The target is a bacterial Immunity protein 40 domain-containing protein, and the sequence used here may represent one domain of it.

Target sequence: MKSLLSYLDFPLEDGKPLSEINPGSDDIALTIKDVLHVLNILNKNQVAILGGEIFSEKENGKLVYAYQFWGDGQEFHCLDWYCDKTDYETQEDYVKRSYDIAKDSIKIANDVAKRLGKRCYVAIYI

The site spans several β-strands and the adjoining helices and loops, and it mixes acidic, aromatic and aliphatic side chains. The binder is a nanobody of 124 residues.

Starting sequence: EVQLVESGGGVVQPGRSLRLSCAASGFTSIRRRTHWVRQAPGKGLEWIGNILFSGITNYNPSLKSLVTISRDDSTNTLYLQMNSLRAEDTAIYYCARKEKEIDVGFSIDTLDSWGKGTLVTVSS

Structure prediction before any mutation:
């Protein structure tokens, strides 16, 4: 399993390292703009997007999982997505579908964050 | 078809610890967000906690000091470590997921893929 960083010289500098809340992690929570840029690079390399997670930040700038921050009750906003390959699709079709799912989920998360006046960060997993 | 299987339940004495397992078999990945939930006799479902794709864990505040969730990707297995067990911890313990690819929220009512459960009985 390859890390996201193996496909980039370096993630764009606007990201927040997930090690802030998950010690030992090499993953990065990216801004909406940066994650869309990264998706284009990964698509060019035919890399499937296995899933992603939505984060926000507290007033002090610290990273937090959006599930815990955007909702207090029984109903929370967009939290994550995944895309498992099915037995019936080619690798090429799987990669394309994984990008469609990622873009849809990121759009939902961005729309929710804007409505709530919250910052939105996205980690994607390959 | 859902392929989550819990194990590790049994009869334990109060004050002891127990580790439960949730094995993902077939093509389903244990890395997908997975929840531990329990149901005591005659009571409703109680959310224990979850583990995210990233490995981040979240816990029911009332249980946080008593439980630890972990995952071993190489064996496709999720664990629930329970400590200082009490009679009120007697319950059927389940691992469960939401099968929709885009998760627009969490409620225990939206979990739709469940294992069969494993019974833990805490008795002196």
């Amino acid at each position: 399993m390859k890390s996201l960083l193996s496909y980039l010289d370096f993630p764009l500098e606007d990201g927040k390292p997930l090690s802030e809340i998950n010690p030992g992690s090499d993953d990065i929570a990216l801004t909406i703009k940066d994650v869309l840029h990264v998706l284009n690079i990964l698509n060019k390399n035919q890399v499937a997007i296995l899933g992603g997670e939505i984060f926000s930040e507290k007033e002090n700038g610290k990273l937090v999982y959006a599930y815990q921050f955007w909702g207090d009750g029984q109903e929370f906003h967009c939290l994550d997505w995944y895309c498992d390959k099915t037995d019936y699709e080619t690798q090429e079709d799987y990669v394309k579908r994984s990008y469609d799912i990622a873009k849809d989920s990121i759009k939902i998360a961005n729309d929710v964050a804007k409505r709530l006046g919250k910052r939105c960060y996205v980690a994607i997993y390959i | 078809e859902v392929q989550l299987v819990e194990s590790g339940g049994g009869v334990v004495q109060p004050g002891r610890s127990l580790r439960l397992s949730c094995a993902a078999s077939g093509f389903t990945s244990i890395r997908r967000r997975t929840h531990w939930v329990r149901q005591a006799p005659g009571k409703g479902l109680e959310w224990i906690g979850n583990i995210l794709f990233s490995g981040i864990t979240n816990y029911n505040p009332s249980l946080k000091s008593l439980v630890t969730i972990s995952r071993d990707d190489s064996t496709n297995t999720l664990y629930l470590q329970m400590n200082s067990l009490r009679a009120e911890d007697t319950a059927i313990y389940y691992c469960a997921r939401k099968e929709k690819e885009i998760d627009v929220g969490f409620s225990i009512d939206t979990l739709d893929s469940w294992g069969k459960g494993t019974l833990v009985t805490v008795s002196s």

Numbering is sequential along each chain and follows no antibody scheme. All structures, and all reported gains, losses and neutral effects, are computational estimates rather than measurements. Every mutation is in the binder, and each mutant is compared with the parent sequence, the best design up to that point.

Changing glutamate 101 to glycine has a predicted consequence for complex formation: a loss. In the parent sequence, this CDR3 glutamate pairs its backbone with that of target Tyr82, lies against the same residue and forms a salt bridge with target Arg97. The mutant cannot be placed reliably on the target. Glycine removes the charge and probably loosens the loop.

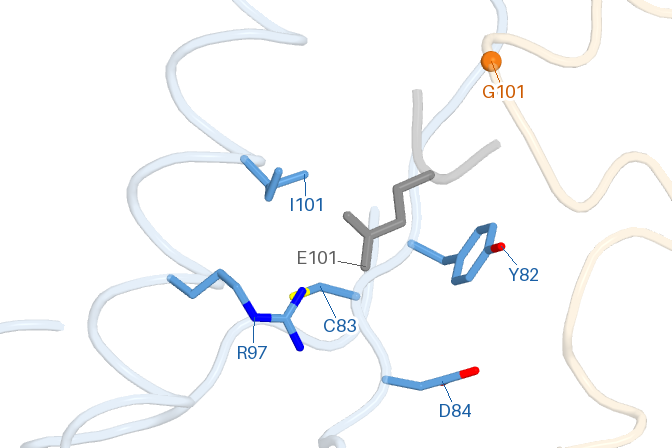
Glutamate 101 to glycine, overlaid on the parent pose, with the old side chain in gray, the new residue in orange and target residues, including Tyr82 and Arg97, in blue. Only one of the repeated predictions is pictured each time, with dashes for its possible hydrogen bonds; only those that persist from model to model count as bonds in the text.

What mutating leucine 52 to lysine does to predicted binding is weaken it. Binder Leu52, in CDR2, rests against target Glu53 and Tyr65. Although lysine might seem a natural partner for that glutamate, no dependable binding mode emerges, which suggests that a long, charged side chain fits poorly here.

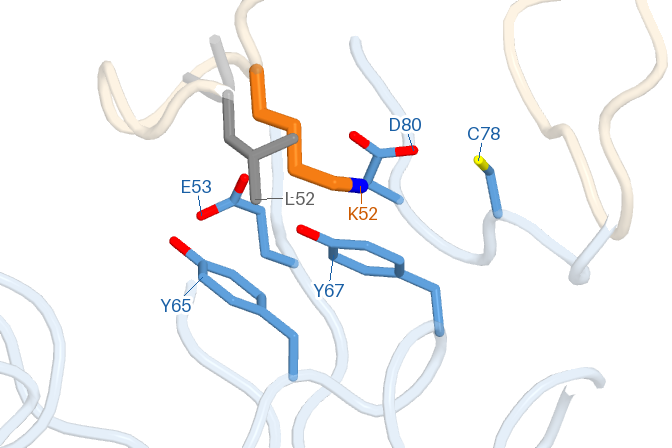
Leucine 52 to lysine, beside target Glu53 and Tyr65.

Our calculations indicate that phenylalanine 27 to tryptophan, combined with isoleucine 102 to valine, disfavors complex formation. Either aromatic residue at CDR1 position 27 only grazes the target. In CDR3, Ile102 sits against target Ile101 and Ser105, whereas the shorter valine hardly reaches the surface, and binder Val104 loses contact with target Ile108. Poorer packing on this helix is a plausible cause, but neither mutation is tested alone.

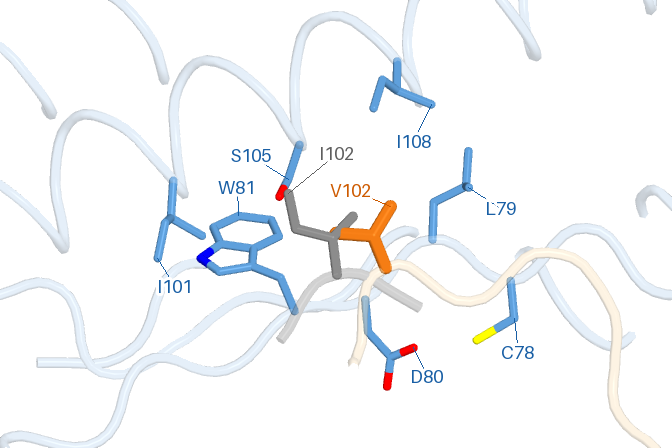
Isoleucine 102 to valine, with target Trp81, Ile101, Ser105 and Ile108.

If the binder acquires the mutation aspartate 103 to arginine, the complex is expected to be much less stable. Binder Asp103, in CDR3, makes main-chain hydrogen bonds with target Leu79 and Asp80, despite lying near the negative charge of the latter. Reversing the charge leaves no credible model of the complex, perhaps because arginine is too large for a place where the backbones meet.

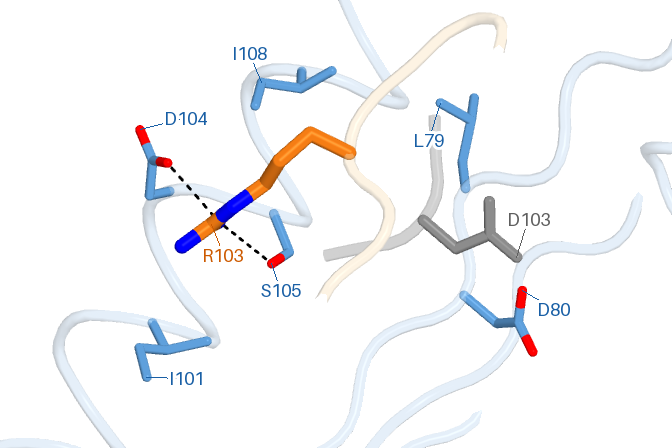
Aspartate 103 to arginine, near target Leu79, Asp80 and Asp104.

For leucine 52 to proline, the computed consequence for complex formation is a gain. Proline keeps the contact with target Glu53 and gives up the one with Tyr65. The adjacent binder Phe53 now also reaches target Gly51 and Tyr82, and binder Thr28 hydrogen-bonds to target Asp84. The compact, rigid ring may shape CDR2 so that its neighbor fits more closely. This mutant becomes the parent sequence.

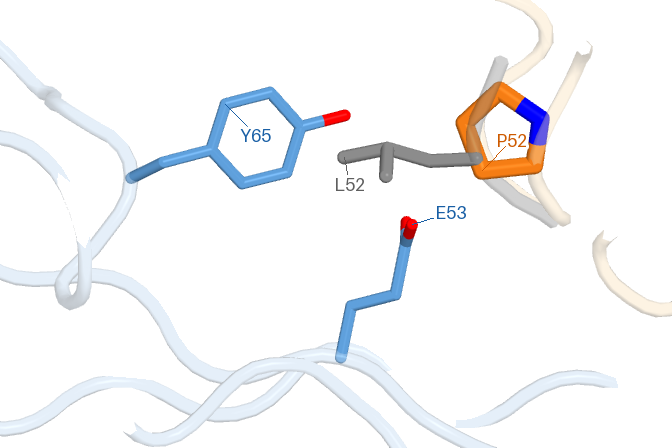
Leucine 52 to proline, with target Glu53 and Tyr65.

The effect of lysine 98 to arginine on modelled binding is to strengthen it. The CDR3 lysine merely brushes target Tyr82, while arginine forms a salt bridge with target Asp80 and a hydrogen bond to its backbone. The close approach of like charges between binder Asp103 and target Asp80 also disappears. The longer reach and multiple donors of the guanidinium group probably suit this acidic spot. Arg98 is carried forward with Pro52.

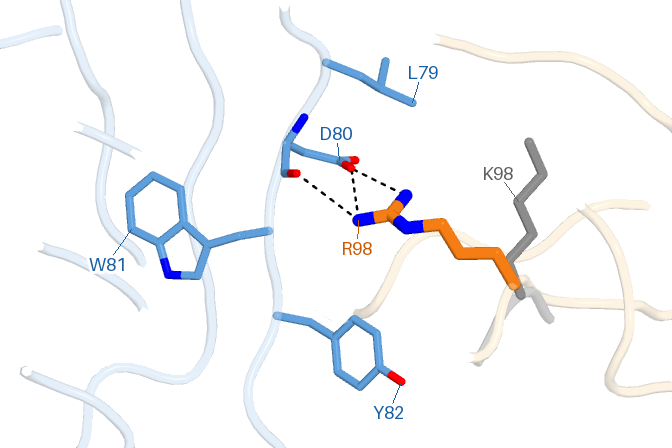
Lysine 98 to arginine, beside target Asp80 and Tyr82.

The calculations indicate that reverting proline 52 to leucine disfavors association. Leucine regains target Tyr65, but binder Ser54 loses its hydrogen bond to that residue, binder Arg33 loses its salt bridge with target Glu53, and binder Phe53 leaves target Gly51. Hydrogen bonds gained elsewhere apparently do not compensate, consistent with proline acting through the surrounding residues.

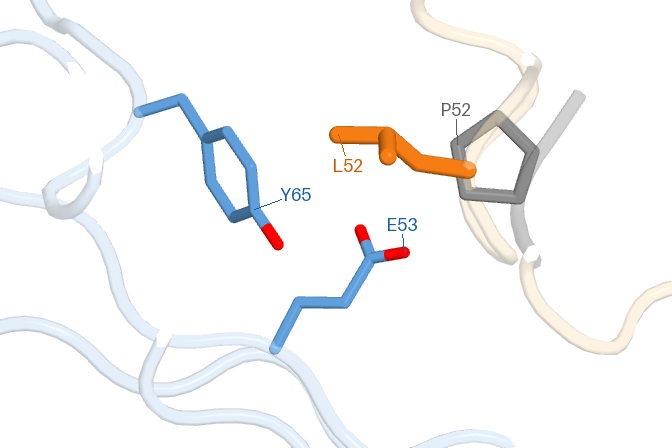
Proline 52 to leucine, with target Glu53 and Tyr65.

Assuming the binder takes on proline 52 to asparagine, the modelled complex will be far less stable. Asparagine lies against target Glu53 and Tyr65 and hydrogen-bonds to both, while binder Arg98 loses its bond to the backbone of target Asp80. These contacts do not explain so large a decline. Lost rigidity and the cost of removing water from an amide may contribute.

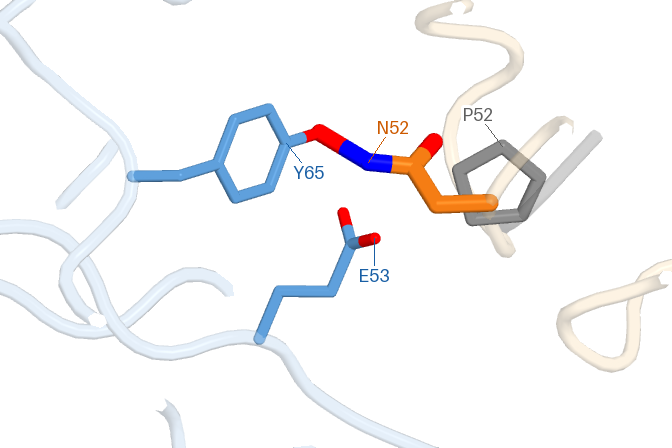
Proline 52 to asparagine, next to target Glu53 and Tyr65.

Arginine 32 to aspartate has this predicted consequence for complex formation: a large loss. Binder Arg32, in CDR1, lies against target Tyr82, hydrogen-bonds to it and pairs with the charge of target Asp84. The mutant has no well-defined position on the target. Aspartate is presumably too short to cover the tyrosine, and it puts an acid where the target already presents one.

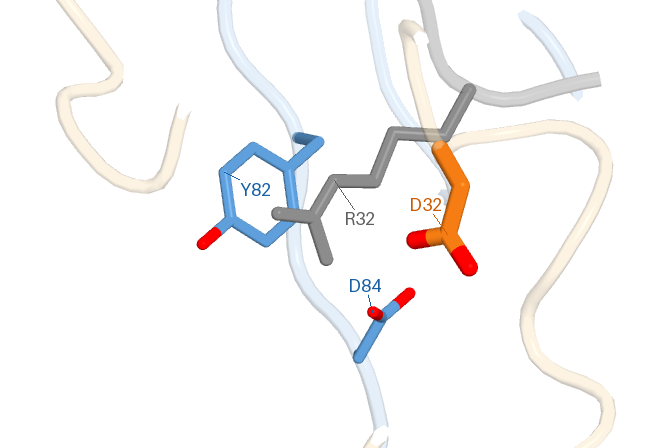
Arginine 32 to aspartate, overlaid on the parent pose, with target Tyr82 and Asp84.

What phenylalanine 53 to arginine is predicted to do to binding is weaken it. The CDR2 phenylalanine covers a largely nonpolar patch formed by target Leu50, Gly51, Tyr82 and Tyr125. Arginine retains only Tyr125, and CDR1 loses contacts with target Asp84 and Asp87. A flexible, charged chain appears to be a poor substitute for the ring.

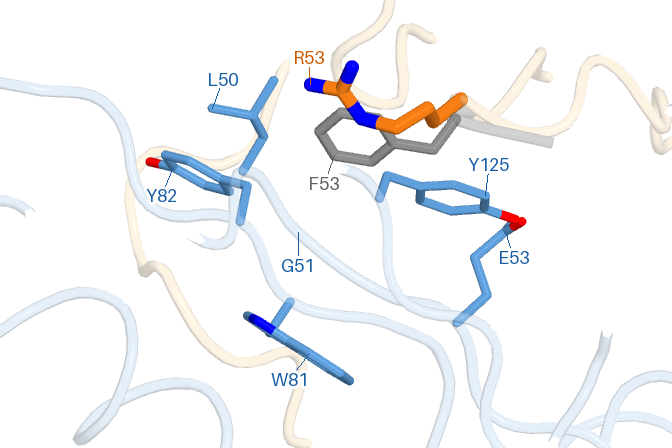
Phenylalanine 53 to arginine, among target Leu50, Gly51, Tyr82 and Tyr125.

By our calculations, glutamate 99 to tyrosine together with isoleucine 102 to aspartate strongly disfavors complex formation. CDR3 position 99 keeps its backbone hydrogen bond to target Tyr82. Binder Ile102 nestles among target Trp81, Ile101, Asp104 and Ser105, whereas aspartate makes no lasting contact, and CDR3 loses main-chain pairing with target Asp80 and Tyr82. A charge in this partly hydrophobic site is the likelier cause, although the two mutations are not separated.

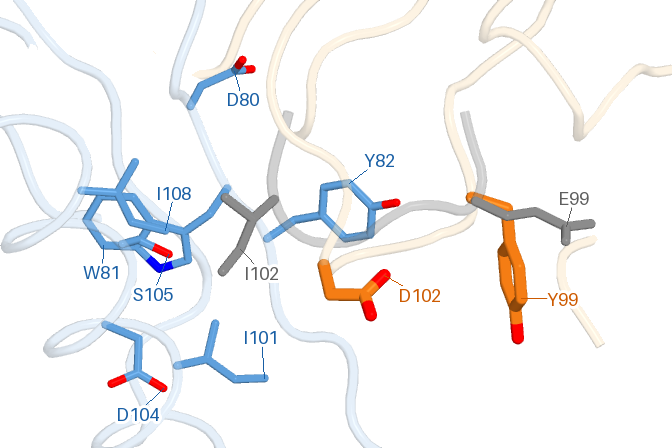
Glutamate 99 to tyrosine and isoleucine 102 to aspartate, with target Trp81, Tyr82, Ile101 and Asp104.

Should the binder acquire both aspartate 103 to serine and glycine 105 to tyrosine, the complex is predicted to be more stable. Serine preserves the backbone bonds to target Leu79 and Asp80 and adds packing against Leu79, without bringing a negative charge. Tyrosine extends CDR3 onto target Gln74 and His77, whereas glycine only skims Leu79. Either mutation or both could supply the gain, and both enter the parent sequence.

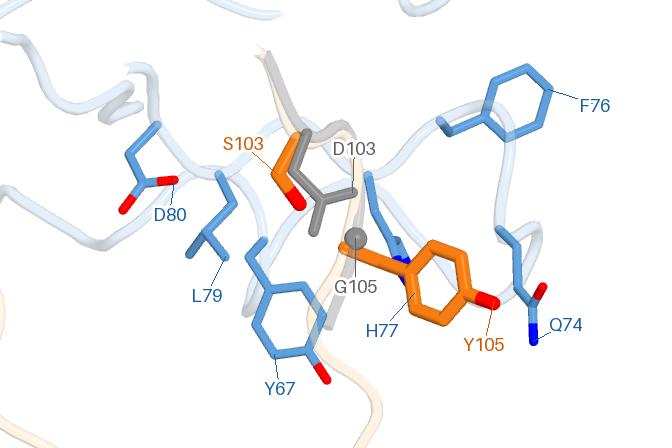
Aspartate 103 to serine and glycine 105 to tyrosine, with target Gln74, His77, Leu79 and Asp80.

With arginine 33 to tyrosine, the estimated result for complex formation is a loss. Binder Arg33, in CDR1, bridges two target acids, Glu53 and Asp80, and touches Leu79. Tyrosine contacts both acids and hydrogen-bonds to Glu53 but cannot offset their charge, which probably accounts for the decline. Binder Ser103 also loses its backbone bond to target Leu79.

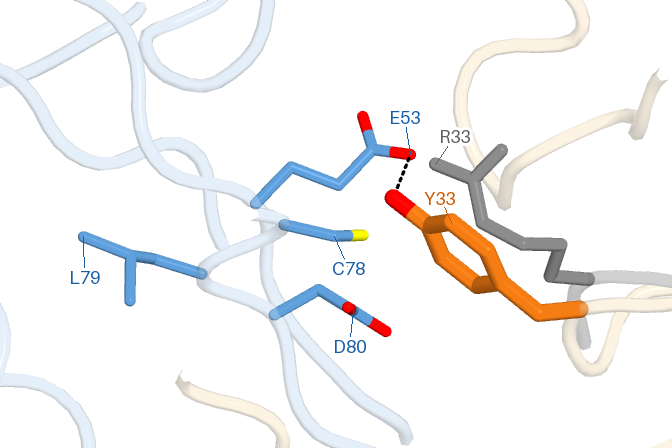
Arginine 33 to tyrosine, near target Glu53, Leu79 and Asp80.

What arginine 33 to tyrosine and glutamate 101 to valine jointly do to computed binding is weaken it greatly. The original side chains form salt bridges with target Glu53, Asp80 and Arg97, which neither replacement can make, and no trustworthy arrangement of the complex is found. The decline exceeds that with Tyr33 alone, suggesting that valine adds a penalty of its own.

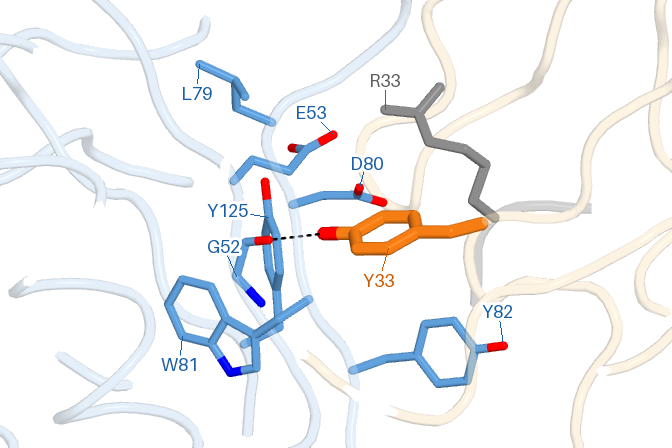
Arginine 33 to tyrosine in the double mutant, with target Glu53, Asp80 and Tyr82.

Our calculations show arginine 33 to lysine, paired with proline 52 to asparagine, to be highly unfavorable to complex formation. Lysine keeps the salt bridges with target Glu53 and Asp80 but not the contact with Leu79. Asparagine again hydrogen-bonds to target Glu53 and Tyr65, while binder Phe53 leaves target Gly51 and binder Ser54 loses its backbone bond to target Glu53. Because Asn52 alone causes a large decline in an earlier parent sequence, this mutant says little about lysine.

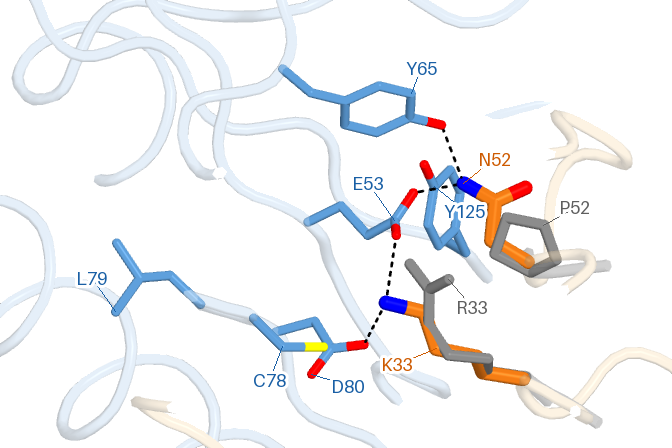
Arginine 33 to lysine and proline 52 to asparagine, with target Glu53, Tyr65 and Asp80.

Assuming the binder carries lysine 100 to glutamine, the complex is expected to be about as stable as before. Both side chains make only glancing contact with target Tyr82, so the charge at this CDR3 position seems to matter little. The parent sequence keeps its lysine.

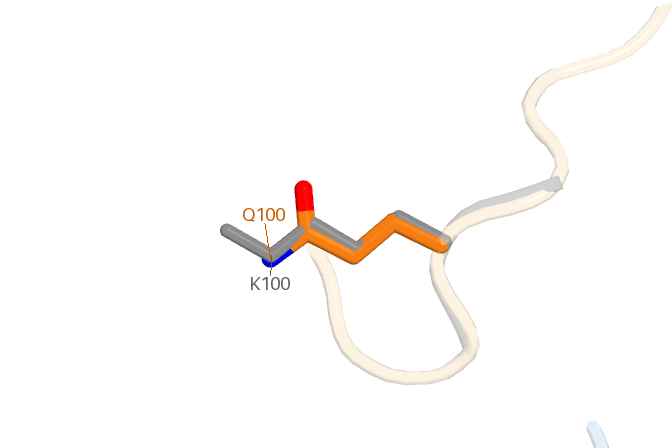
Lysine 100 to glutamine, with no target residue near enough to be drawn.

The predicted consequence of glutamate 101 to tyrosine for complex formation is a large loss. The backbone pairing with target Tyr82 and the salt bridge with target Arg97 both vanish, and the tyrosine settles against target Ile108 instead. The binder shifts, and its Arg98 no longer pairs with target Asp80. The bulky ring apparently cannot be accommodated in the original alignment of CDR3.

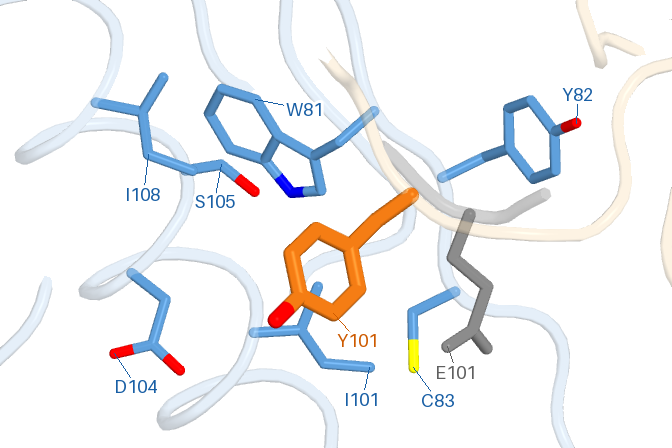
Glutamate 101 to tyrosine, with target Tyr82, Ile101 and Ile108.

The joint effect of arginine 33 to serine and glutamate 101 to aspartate on predicted binding is to weaken it sharply. Serine makes a backbone hydrogen bond to target Tyr82 but forfeits the salt bridges with Glu53 and Asp80. Aspartate keeps the main-chain pairing with target Tyr82 yet loses Arg97, perhaps because it is one methylene shorter than glutamate. The binder shifts on the target, and the share due to each mutation is unresolved.

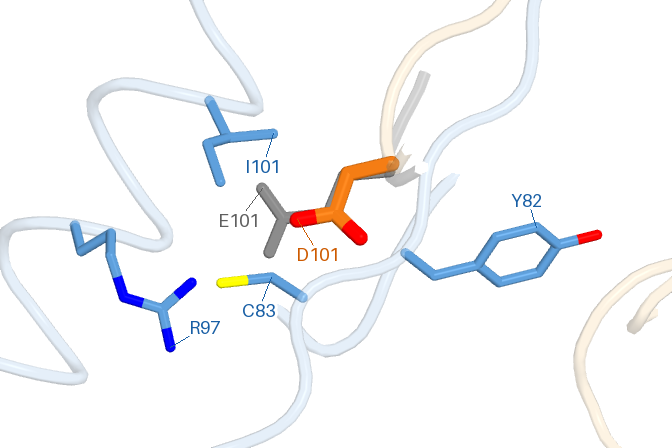
Glutamate 101 to aspartate, with target Tyr82, Arg97 and Ile101.

The best design overall combines leucine 52 to proline, lysine 98 to arginine, aspartate 103 to serine and glycine 105 to tyrosine. It ranks far above the starting sequence in predicted binding, and its interface is modelled with confidence.

Final sequence: EVQLVESGGGVVQPGRSLRLSCAASGFTSIRRRTHWVRQAPGKGLEWIGNIPFSGITNYNPSLKSLVTISRDDSTNTLYLQMNSLRAEDTAIYYCARREKEISVYFSIDTLDSWGKGTLVTVSS

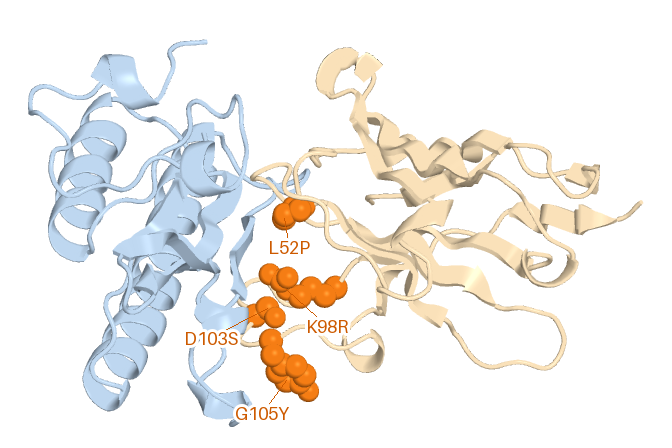
The final complex, with the target in pale blue, the binder in pale orange and the side chains that differ from the start as orange spheres.

The predictions favor a binder whose CDR3 runs along target residues 78 to 82, held by main-chain hydrogen bonds from binder positions 101, 103 and 104. Within that loop, they favor glutamate at 101 to reach target Arg97, and isoleucine at 102 to fill the space between target Trp81 and the adjacent helix. A small, neutral serine at 103 and an aromatic tyrosine at 105 are favored as a pair, while position 100 accepts lysine or glutamine.

Around this segment, the models favor positive charge facing the target's acids: binder Arg32 at Asp84, Arg33 between Glu53 and Asp80, and Arg98 at Asp80. In CDR2 they prefer a compact, rigid proline at 52, followed by phenylalanine at 53 on the nonpolar patch. They argue against removing the positive charge at binder positions 32 and 33, placing lysine or asparagine at 52, putting a charge at 53 or 102, replacing Glu101, or introducing a bulky arginine at 103. An added hydrogen bond or a complementary charge is not enough in these predictions unless the side chain also fits the arrangement of the loops.